The target is a thioredoxin family protein from Anaerofustis.

Target sequence: MKEDLNIIILTTNWCPHCRKMERVLDNLGVKYKNYDIYKNSEITNKYPLLKLPTTYFLKGEEVVFLIKGTKEEKEVKSLIDKYFV

Starting nanobody, numbered sequentially along the chain: QVQLVESGGGLVQAGDSLRLSCAASGRTSSNYAMGWFRQALGKEREFVAVIIWSYDFTYYTDSVKGRFTISRDNAKNTVYLQMNSLKPEDTAVYYCARWRDADNLDLQGTDAIDYWGQGTQVTVSS

Folding the sequences together gives this model.
């Protein structure tokens, strides 16, 4: 179940909200891939940057939910548990 | 409050195209996402497509990628679903939907929707 979870976070270097959202993901103990959009500009063709940060939650290659900006740890956990027990 | 009104459903043959419209009326916030779900007989309502108003971000369920295109007309507060190369498996009631929280987009959860349209039937014969 959890092994189907792929998380992609789109960030930049000087982005306090990006660091906050990364901390949320770290605290939840989930693995994620961080893409700095200036170092990996082509990633935004597949996963557009909607806000700093933008976090995509995938089951396989399918996006099941996404978060624009930051959300509290409990809210993120609730959504993860809904789809990735 | 917001009202969503679908139109454009009907009976077509496999391979045909159909365009659904969803007109939004009432007071709207500046931050919203709209899209489509569908429900085939005996099945649960499933996500089809979403468009986020401010960024023209679109996303589709895998079974319709490359065949369906979601778009919008800001002047008319209308969202369209262009359905090409229709298959019998696309037969369903199609519902226009608006997500409650455009910043936390739960694409698969029907409990994430604050407004539904009445639904429009699409039937694709072989």
């Amino acid at each position: 179940m959890k092994e189907d979870l792929n998380i992609i976070i789109l960030t930049t270097n000087w982005c306090p909200h990006c660091r906050k959202m990364e901390r949320v993901l770290d605290n939840l103990g989930v693995k994620y891939k961080n893409y700095d959009i200036y170092k990996n500009s082509e990633i935004t063709n597949k996963y557009p940057l909607l806000k700093l940060p933008t976090t995509y939650f995938l089951k396989g290659e399918e996006v099941v939910f996404l978060i624009k900006g930051t959300k509290e740890e409990k809210e993120v956990k609730s959504l993860i548990d809904k789809y990735f027990v | 409050q917001v009202q969503l009104v679908e139109s454009g459903g009907g009976l077509v043959q496999a391979g045909d195209s159909l365009r659904l419209s969803c007109a939004a009326s009432g007071r709207t916030s500046s931050n919203y996402a709209m899209g489509w779900f569908r429900q085939a007989l005996g099945k649960e309502r499933e996500f089809v497509a979403v468009i986020i108003w401010s960024y023209d971000f679109t996303y589709y369920t895998d079974s319709v990628k490359g065949r369906f295109t979601i778009s919008r007309d800001n002047a008319k507060n209308t969202v369209y679903l262009q359905m090409n190369s229709l298959k019998p498996e696309d037969t369903a009631v199609y519902y226009c939907a608006r997500w409650r929280d455009a910043d936390n987009l739960d694409l698969q959860g029907t409990d994430a929707i604050d407004y539904w349209g009445q639904g429009t039937q699409v039937t694709v014969s072989s």

All structures and outcomes here are computed predictions, not experimental measurements.

## Mutant 1: D106L

In the nanobody's CDR3, D106 forms a salt bridge with target K82 and both hydrogen-bonds to and packs against target Y83. D106L scores below the starting design, which remains the parent. The mutant has no reliable pose. Leucine can make neither polar bond, and here it apparently gains too little in exchange.

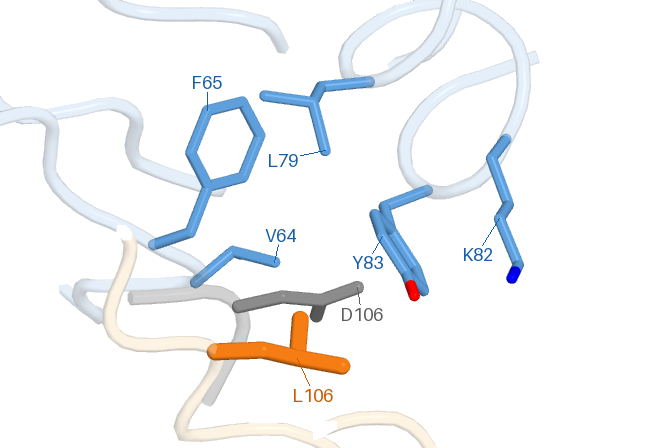
D106L near target K82 and Y83, with the old side chain gray, the new one orange and target residues blue. Throughout, dashed lines are the polar contacts of just the one model drawn; the text goes by what most predictions agree on, which may be fewer bonds.

## Mutant 2: D103W + L107I + Q108V

These CDR3 residues follow a target strand. D103 pairs backbones and forms a salt bridge with target K68, L107 pairs backbones with target V64 and touches V63, and Q108 hydrogen-bonds to target E62 and lies against V64 and Y83. Predicted binding is weaker, and the parent stays. The docking is uncertain, but losing two polar side chains may contribute.

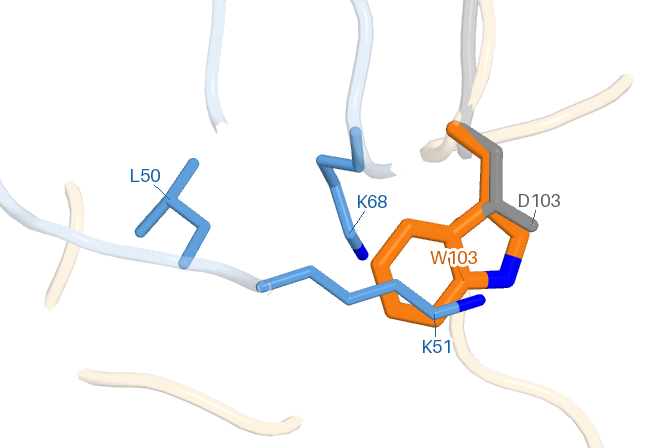
D103W, laid onto the parent's pose, near target K51 and K68.

## Mutant 3: W53S + A102D + Q108R

W53 in CDR2 has no stable target contact, A102 in CDR3 only grazes target K68, and Q108 hydrogen-bonds to target E62. Computed binding goes up sharply, and this becomes the parent.

S53 also lacks stable contacts. D102 adds a backbone hydrogen bond to target K68 and a salt bridge with K71. R108 forms a salt bridge with target E62 and preserves the packing, despite the like charge of target K59 nearby. Nanobody N104 also reaches target L79. Better charge matching is a plausible cause, though no mutation is isolated.

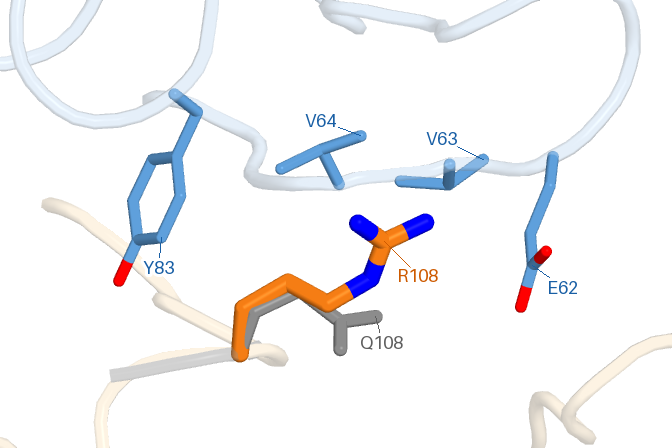
Q108R beside target E62, V64 and Y83.

## Mutant 4: D106L + R108H

D106 and R108 form salt bridges with target K82 and E62, respectively, and both touch target Y83. The mutant scores far below the parent and is dropped. L106 packs against target F65 and Y83, while H108 hydrogen-bonds to target E62 but leaves Y83. Losing both salt bridges probably outweighs the new packing.

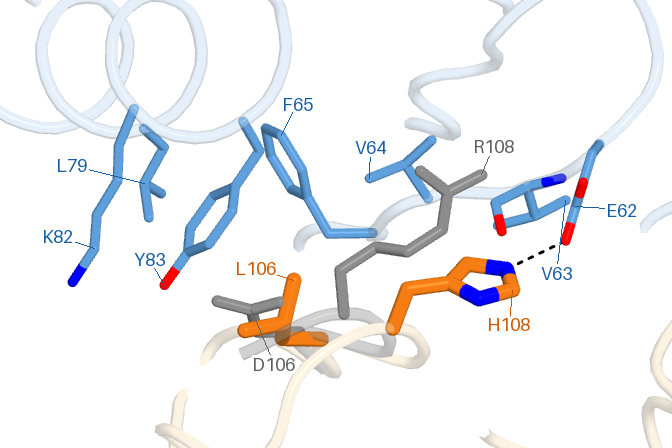
R108H and D106L near target E62, K82 and Y83.

## Mutant 5: F57W + N104S + L105M

F57 in CDR2 rests on target P48, L50 and L66, N104 on target I67, K71 and L79, and L105 pairs backbones with target L66. Predicted binding is much weaker, so the parent stands. M105 preserves its contacts, but W57 retains only target P48 and S104 merely brushes its neighbors. Poorer packing at both sites is the likely cost.

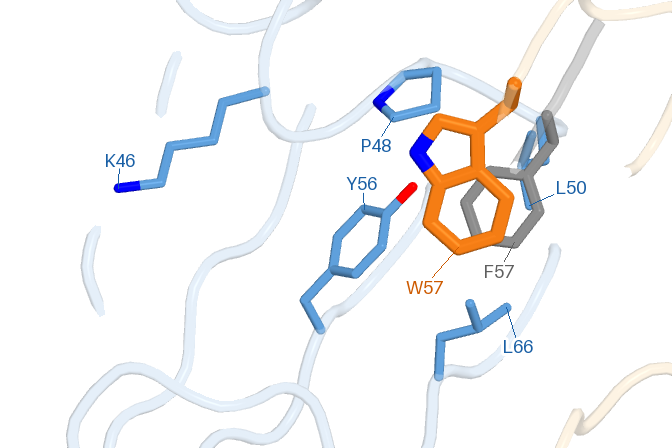
F57W near target P48, L50 and L66.

## Mutant 6: D111E

D111 in CDR3 forms a salt bridge with target K82. Computed binding goes down steeply, and D111 is kept. E111 makes the same bridge, while nanobody N104 loses target L79. The longer side chain may shift the loop, but the contacts hardly explain so large an effect.

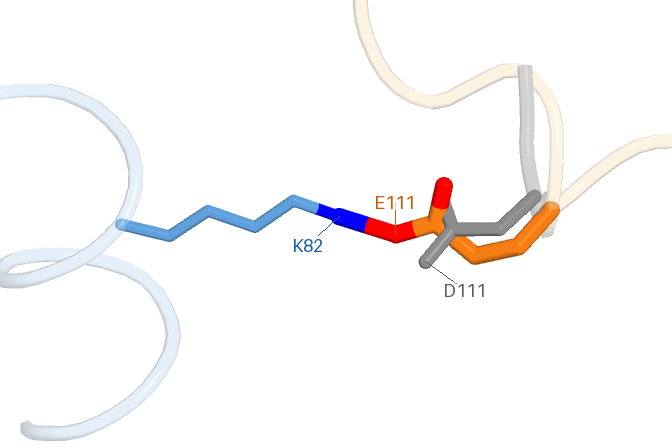
D111E beside target K82.

## Mutant 7: D103F + G109L

D103 and G109 use their backbones to hydrogen-bond to target K68 and Y83, respectively. This pair scores far below the parent and is discarded. No dependable pose emerges. Phenylalanine removes a negative charge near target lysines, and leucine may restrict a bend that glycine allows.

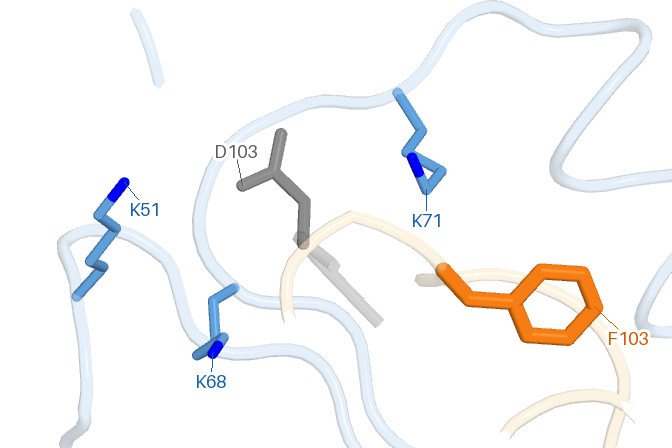
D103F, laid onto the parent's pose, near target K68 and K71.

## Mutant 8: N104W + D106L

N104 touches target I67, K71 and L79, while D106 bonds to target K82 and Y83. Predicted binding is stronger, and both mutations pass into the new parent.

W104 keeps the old contacts and extends to target F65 and Y83, while L106 packs against target V64 and Y83. Nanobody R108 now pairs backbones with target V64, and D103 takes over the bridge to target K71 from D102. Since D106L scored lower in mutants 1 and 4, leucine probably needs the neighboring tryptophan to complete a hydrophobic cluster.

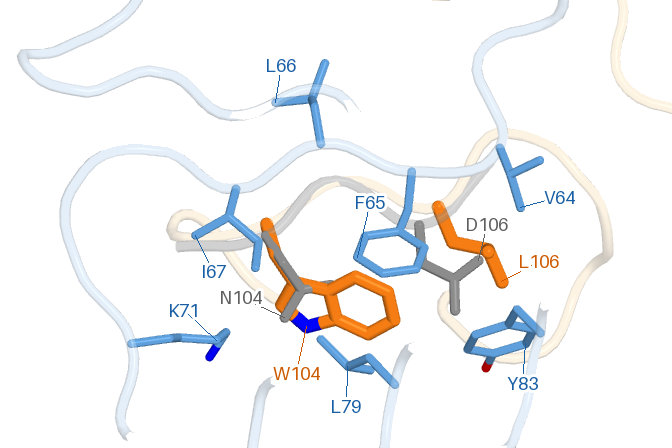
N104W and D106L among target V64, F65, L79 and Y83.

## Mutant 9: Y59I + D102F + L106N

Y59 in CDR2 touches target V63, D102 makes a backbone hydrogen bond to target K68, and L106 covers target V64 and Y83. Computed binding goes down a long way, leaving the parent in place. The pose is unresolved. Polar asparagine may suit the hydrophobic cluster poorly, but either other mutation could be responsible.

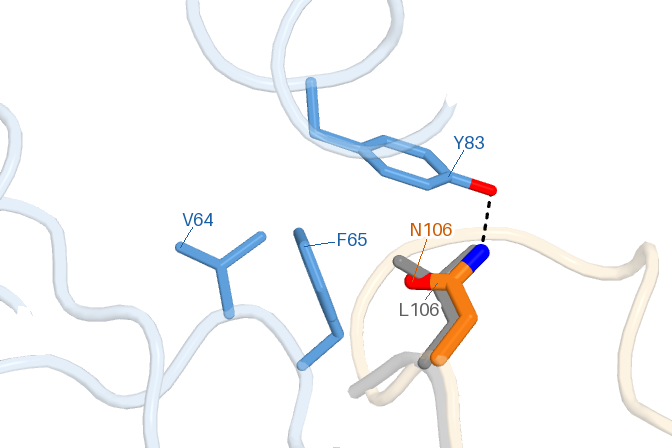
L106N near target V64, F65 and Y83.

## Mutant 10: W104D + R108E

W104 spans the target patch around F65, I67 and L79, and R108 forms a salt bridge with target E62. The result scores far below the parent, which is retained. Without a trustworthy pose, chemistry offers only an inference: aspartate puts charge on a hydrophobic surface, and glutamate would repel target E62.

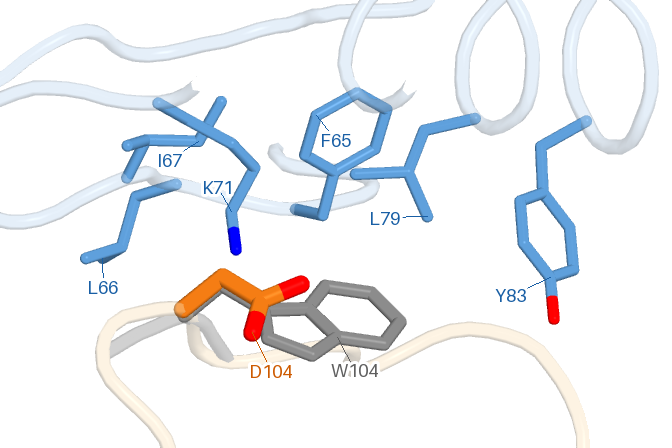
W104D near target F65, I67 and L79.

## Mutant 11: L106D

L106 packs against target V64 and Y83, and this mutation restores the starting aspartate. Predicted binding is far weaker, so leucine stays. D106 hydrogen-bonds to target Y83 without recovering the K82 salt bridge, and nanobody W104 loses target Y83. This single change shows that leucine matters once W104 is present, probably because the two pack cooperatively.

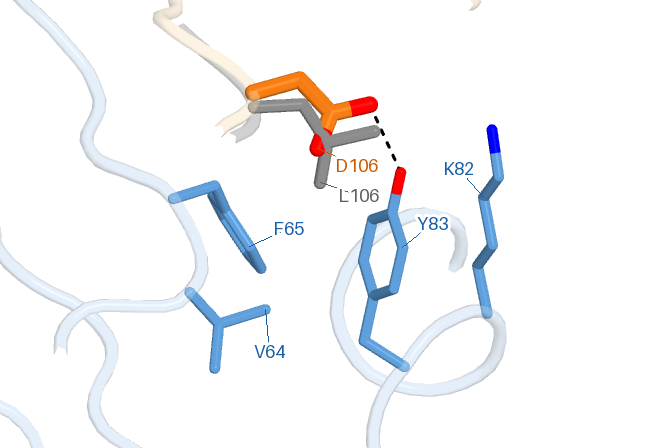
L106D near target V64, K82 and Y83.

## Mutant 12: S54R

S54 in CDR2 makes no lasting contact with the target. The mutant scores above the parent and replaces it. R54 makes no lasting contact either. Nanobody F57 gains target L49, while D111 loses its bridge to target K82. An indirect effect on CDR2 is possible, but the contacts give no clear explanation.

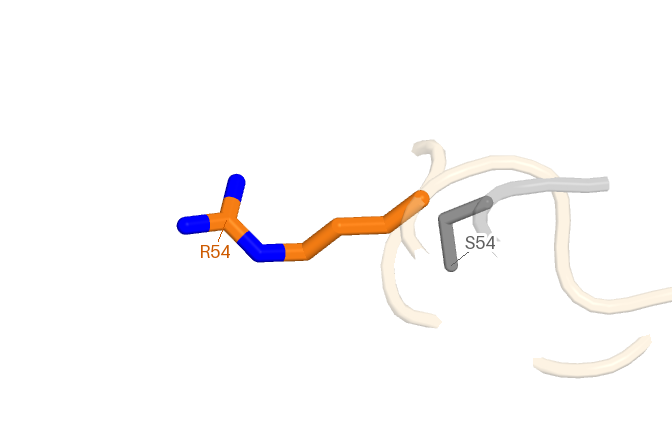
S54R, with no target residue close enough to be drawn.

## Mutant 13: A33T + W104F + L106D

A33 in CDR1 has no stable target contact, while W104 and L106 meet on target Y83. Computed binding goes down markedly, and the parent is unchanged. T33 adds no contact, the smaller F104 loses target I67 and Y83, and D106 gives up target V64. The hydrophobic cluster is probably eroded, and mutant 11 suggests that L106D alone could suffice.

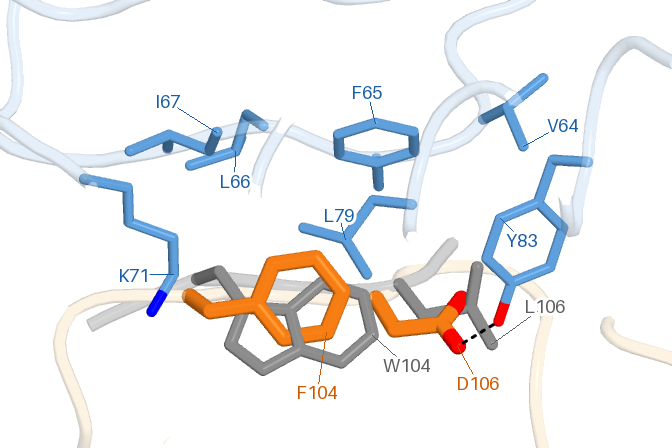
W104F and L106D near target V64, I67 and Y83.

## Mutant 14: D103N + L105H

D103 forms a salt bridge with target K71, and L105 lies against target L66. Both also pair backbones with the strand. Predicted binding is much weaker, and neither mutation is kept.

The backbone pairing survives. N103 hydrogen-bonds to target K68, T70 and K71, and H105 to target K68, while nanobody Y55 loses that lysine. The added hydrogen bonds apparently cannot replace the salt bridge and the displaced packing.

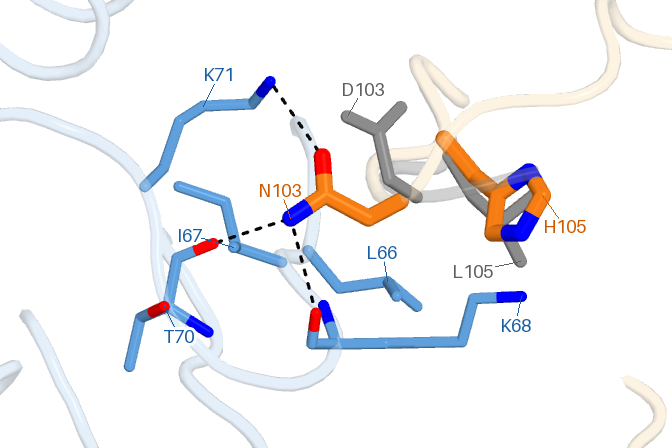
D103N and L105H near target L66, K68 and K71.

## Mutant 15: L106F + R108K

L106 touches target V64 and Y83, while R108 bridges to target E62 and pairs backbones with V64. The parent stays, as this mutant scores far below it. F106 keeps the same partners, and K108 keeps the salt bridge but loses the backbone pairing. Nanobody I52 and Y55 lose target L50 and K68, respectively. Shape probably matters here as well as charge and hydrophobicity.

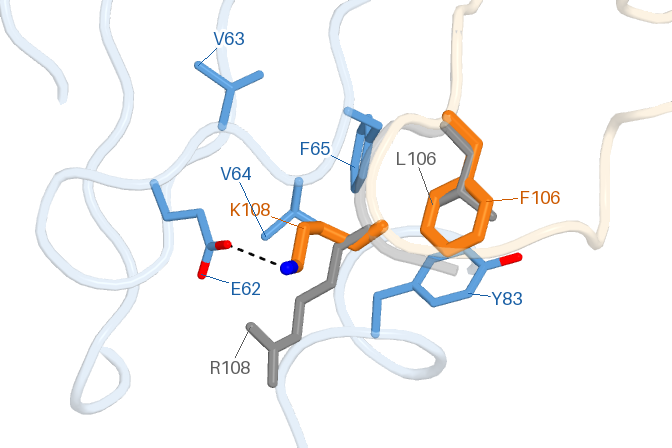
R108K and L106F near target E62, V64 and Y83.

## Mutant 16: F57Y + L105R

F57 nestles among target P48, L49, L50 and L66, and L105 also packs against target L66. Computed binding goes down heavily, so the parent holds. The model cannot place the mutant reliably. A hydroxyl and a positive charge may both be unwelcome on this nonpolar patch, especially with target K68 nearby.

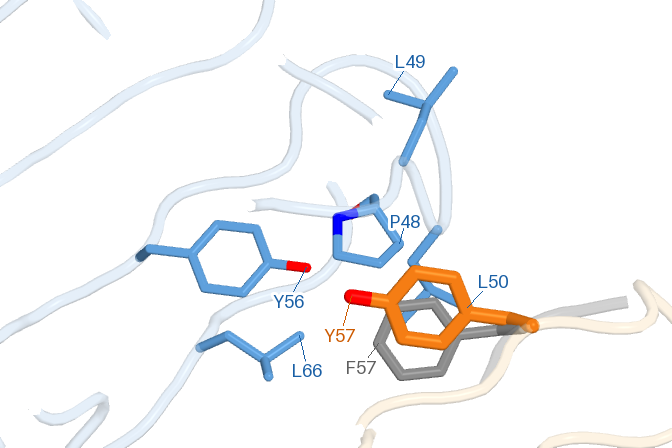
F57Y, laid onto the parent's pose, near target P48, L50 and L66.

## Mutant 17: F57T + D103E

F57 covers the patch around target L50, and D103 bonds to target K68 and K71. Predicted binding is far weaker, and the mutant is set aside. E103 preserves both bonds, but T57 touches only target P48, and nanobody Y55 loses target K68. Lost aromatic packing is the likelier cause, though it is not tested alone.

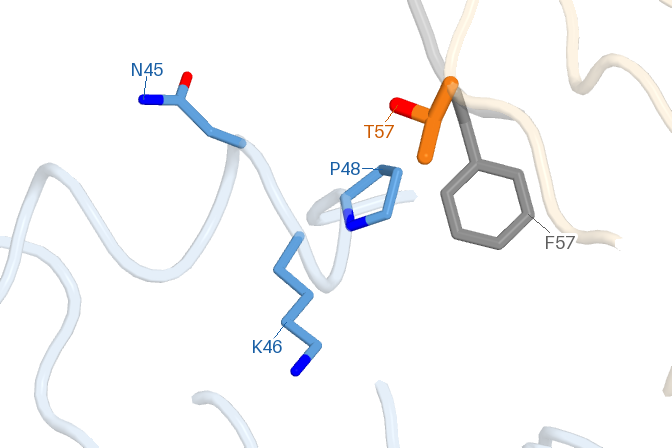
F57T near target K46 and P48, with the parent laid onto the new pose.

## What the target wants

The best design is mutant 12, carrying W53S + S54R + A102D + N104W + D106L + Q108R. It scores far above the start, and its interface is modelled with confidence.

Final sequence: QVQLVESGGGLVQAGDSLRLSCAASGRTSSNYAMGWFRQALGKEREFVAVIISRYDFTYYTDSVKGRFTISRDNAKNTVYLQMNSLKPEDTAVYYCARWRDDDWLLLRGTDAIDYWGQGTQVTVSS

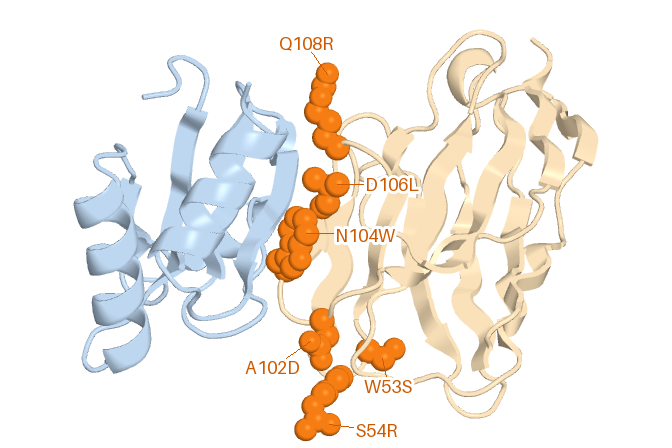
The final complex, with the target pale blue, the nanobody pale orange and side chains changed from the start as orange spheres.

The predictions favor a CDR3 that runs along the target strand, with nanobody residues 103, 105, 107 and 108 pairing backbones with target K68, L66 and V64. Hydrophobic side chains fill the middle: nanobody W104 and L106 together cover target V64, F65, I67, L79 and Y83, while L105 and L107 rest on target L66. From CDR2, F57 covers the target's P48 to L50 loop, supported by I52, Y55 and Y59.

Complementary charges are favored at the ends, with nanobody D102 and D103 near target K68 and K71, and R108 facing target E62. Nanobody R54 also helps predicted binding, for unclear reasons.

The predictions disfavor smaller residues at 104, aspartate at 106 beside W104, leucine at 106 without W104, and glutamate at 111. Every replacement of F57, D103, L105 or R108 also scores lower, although each is tested only in combination.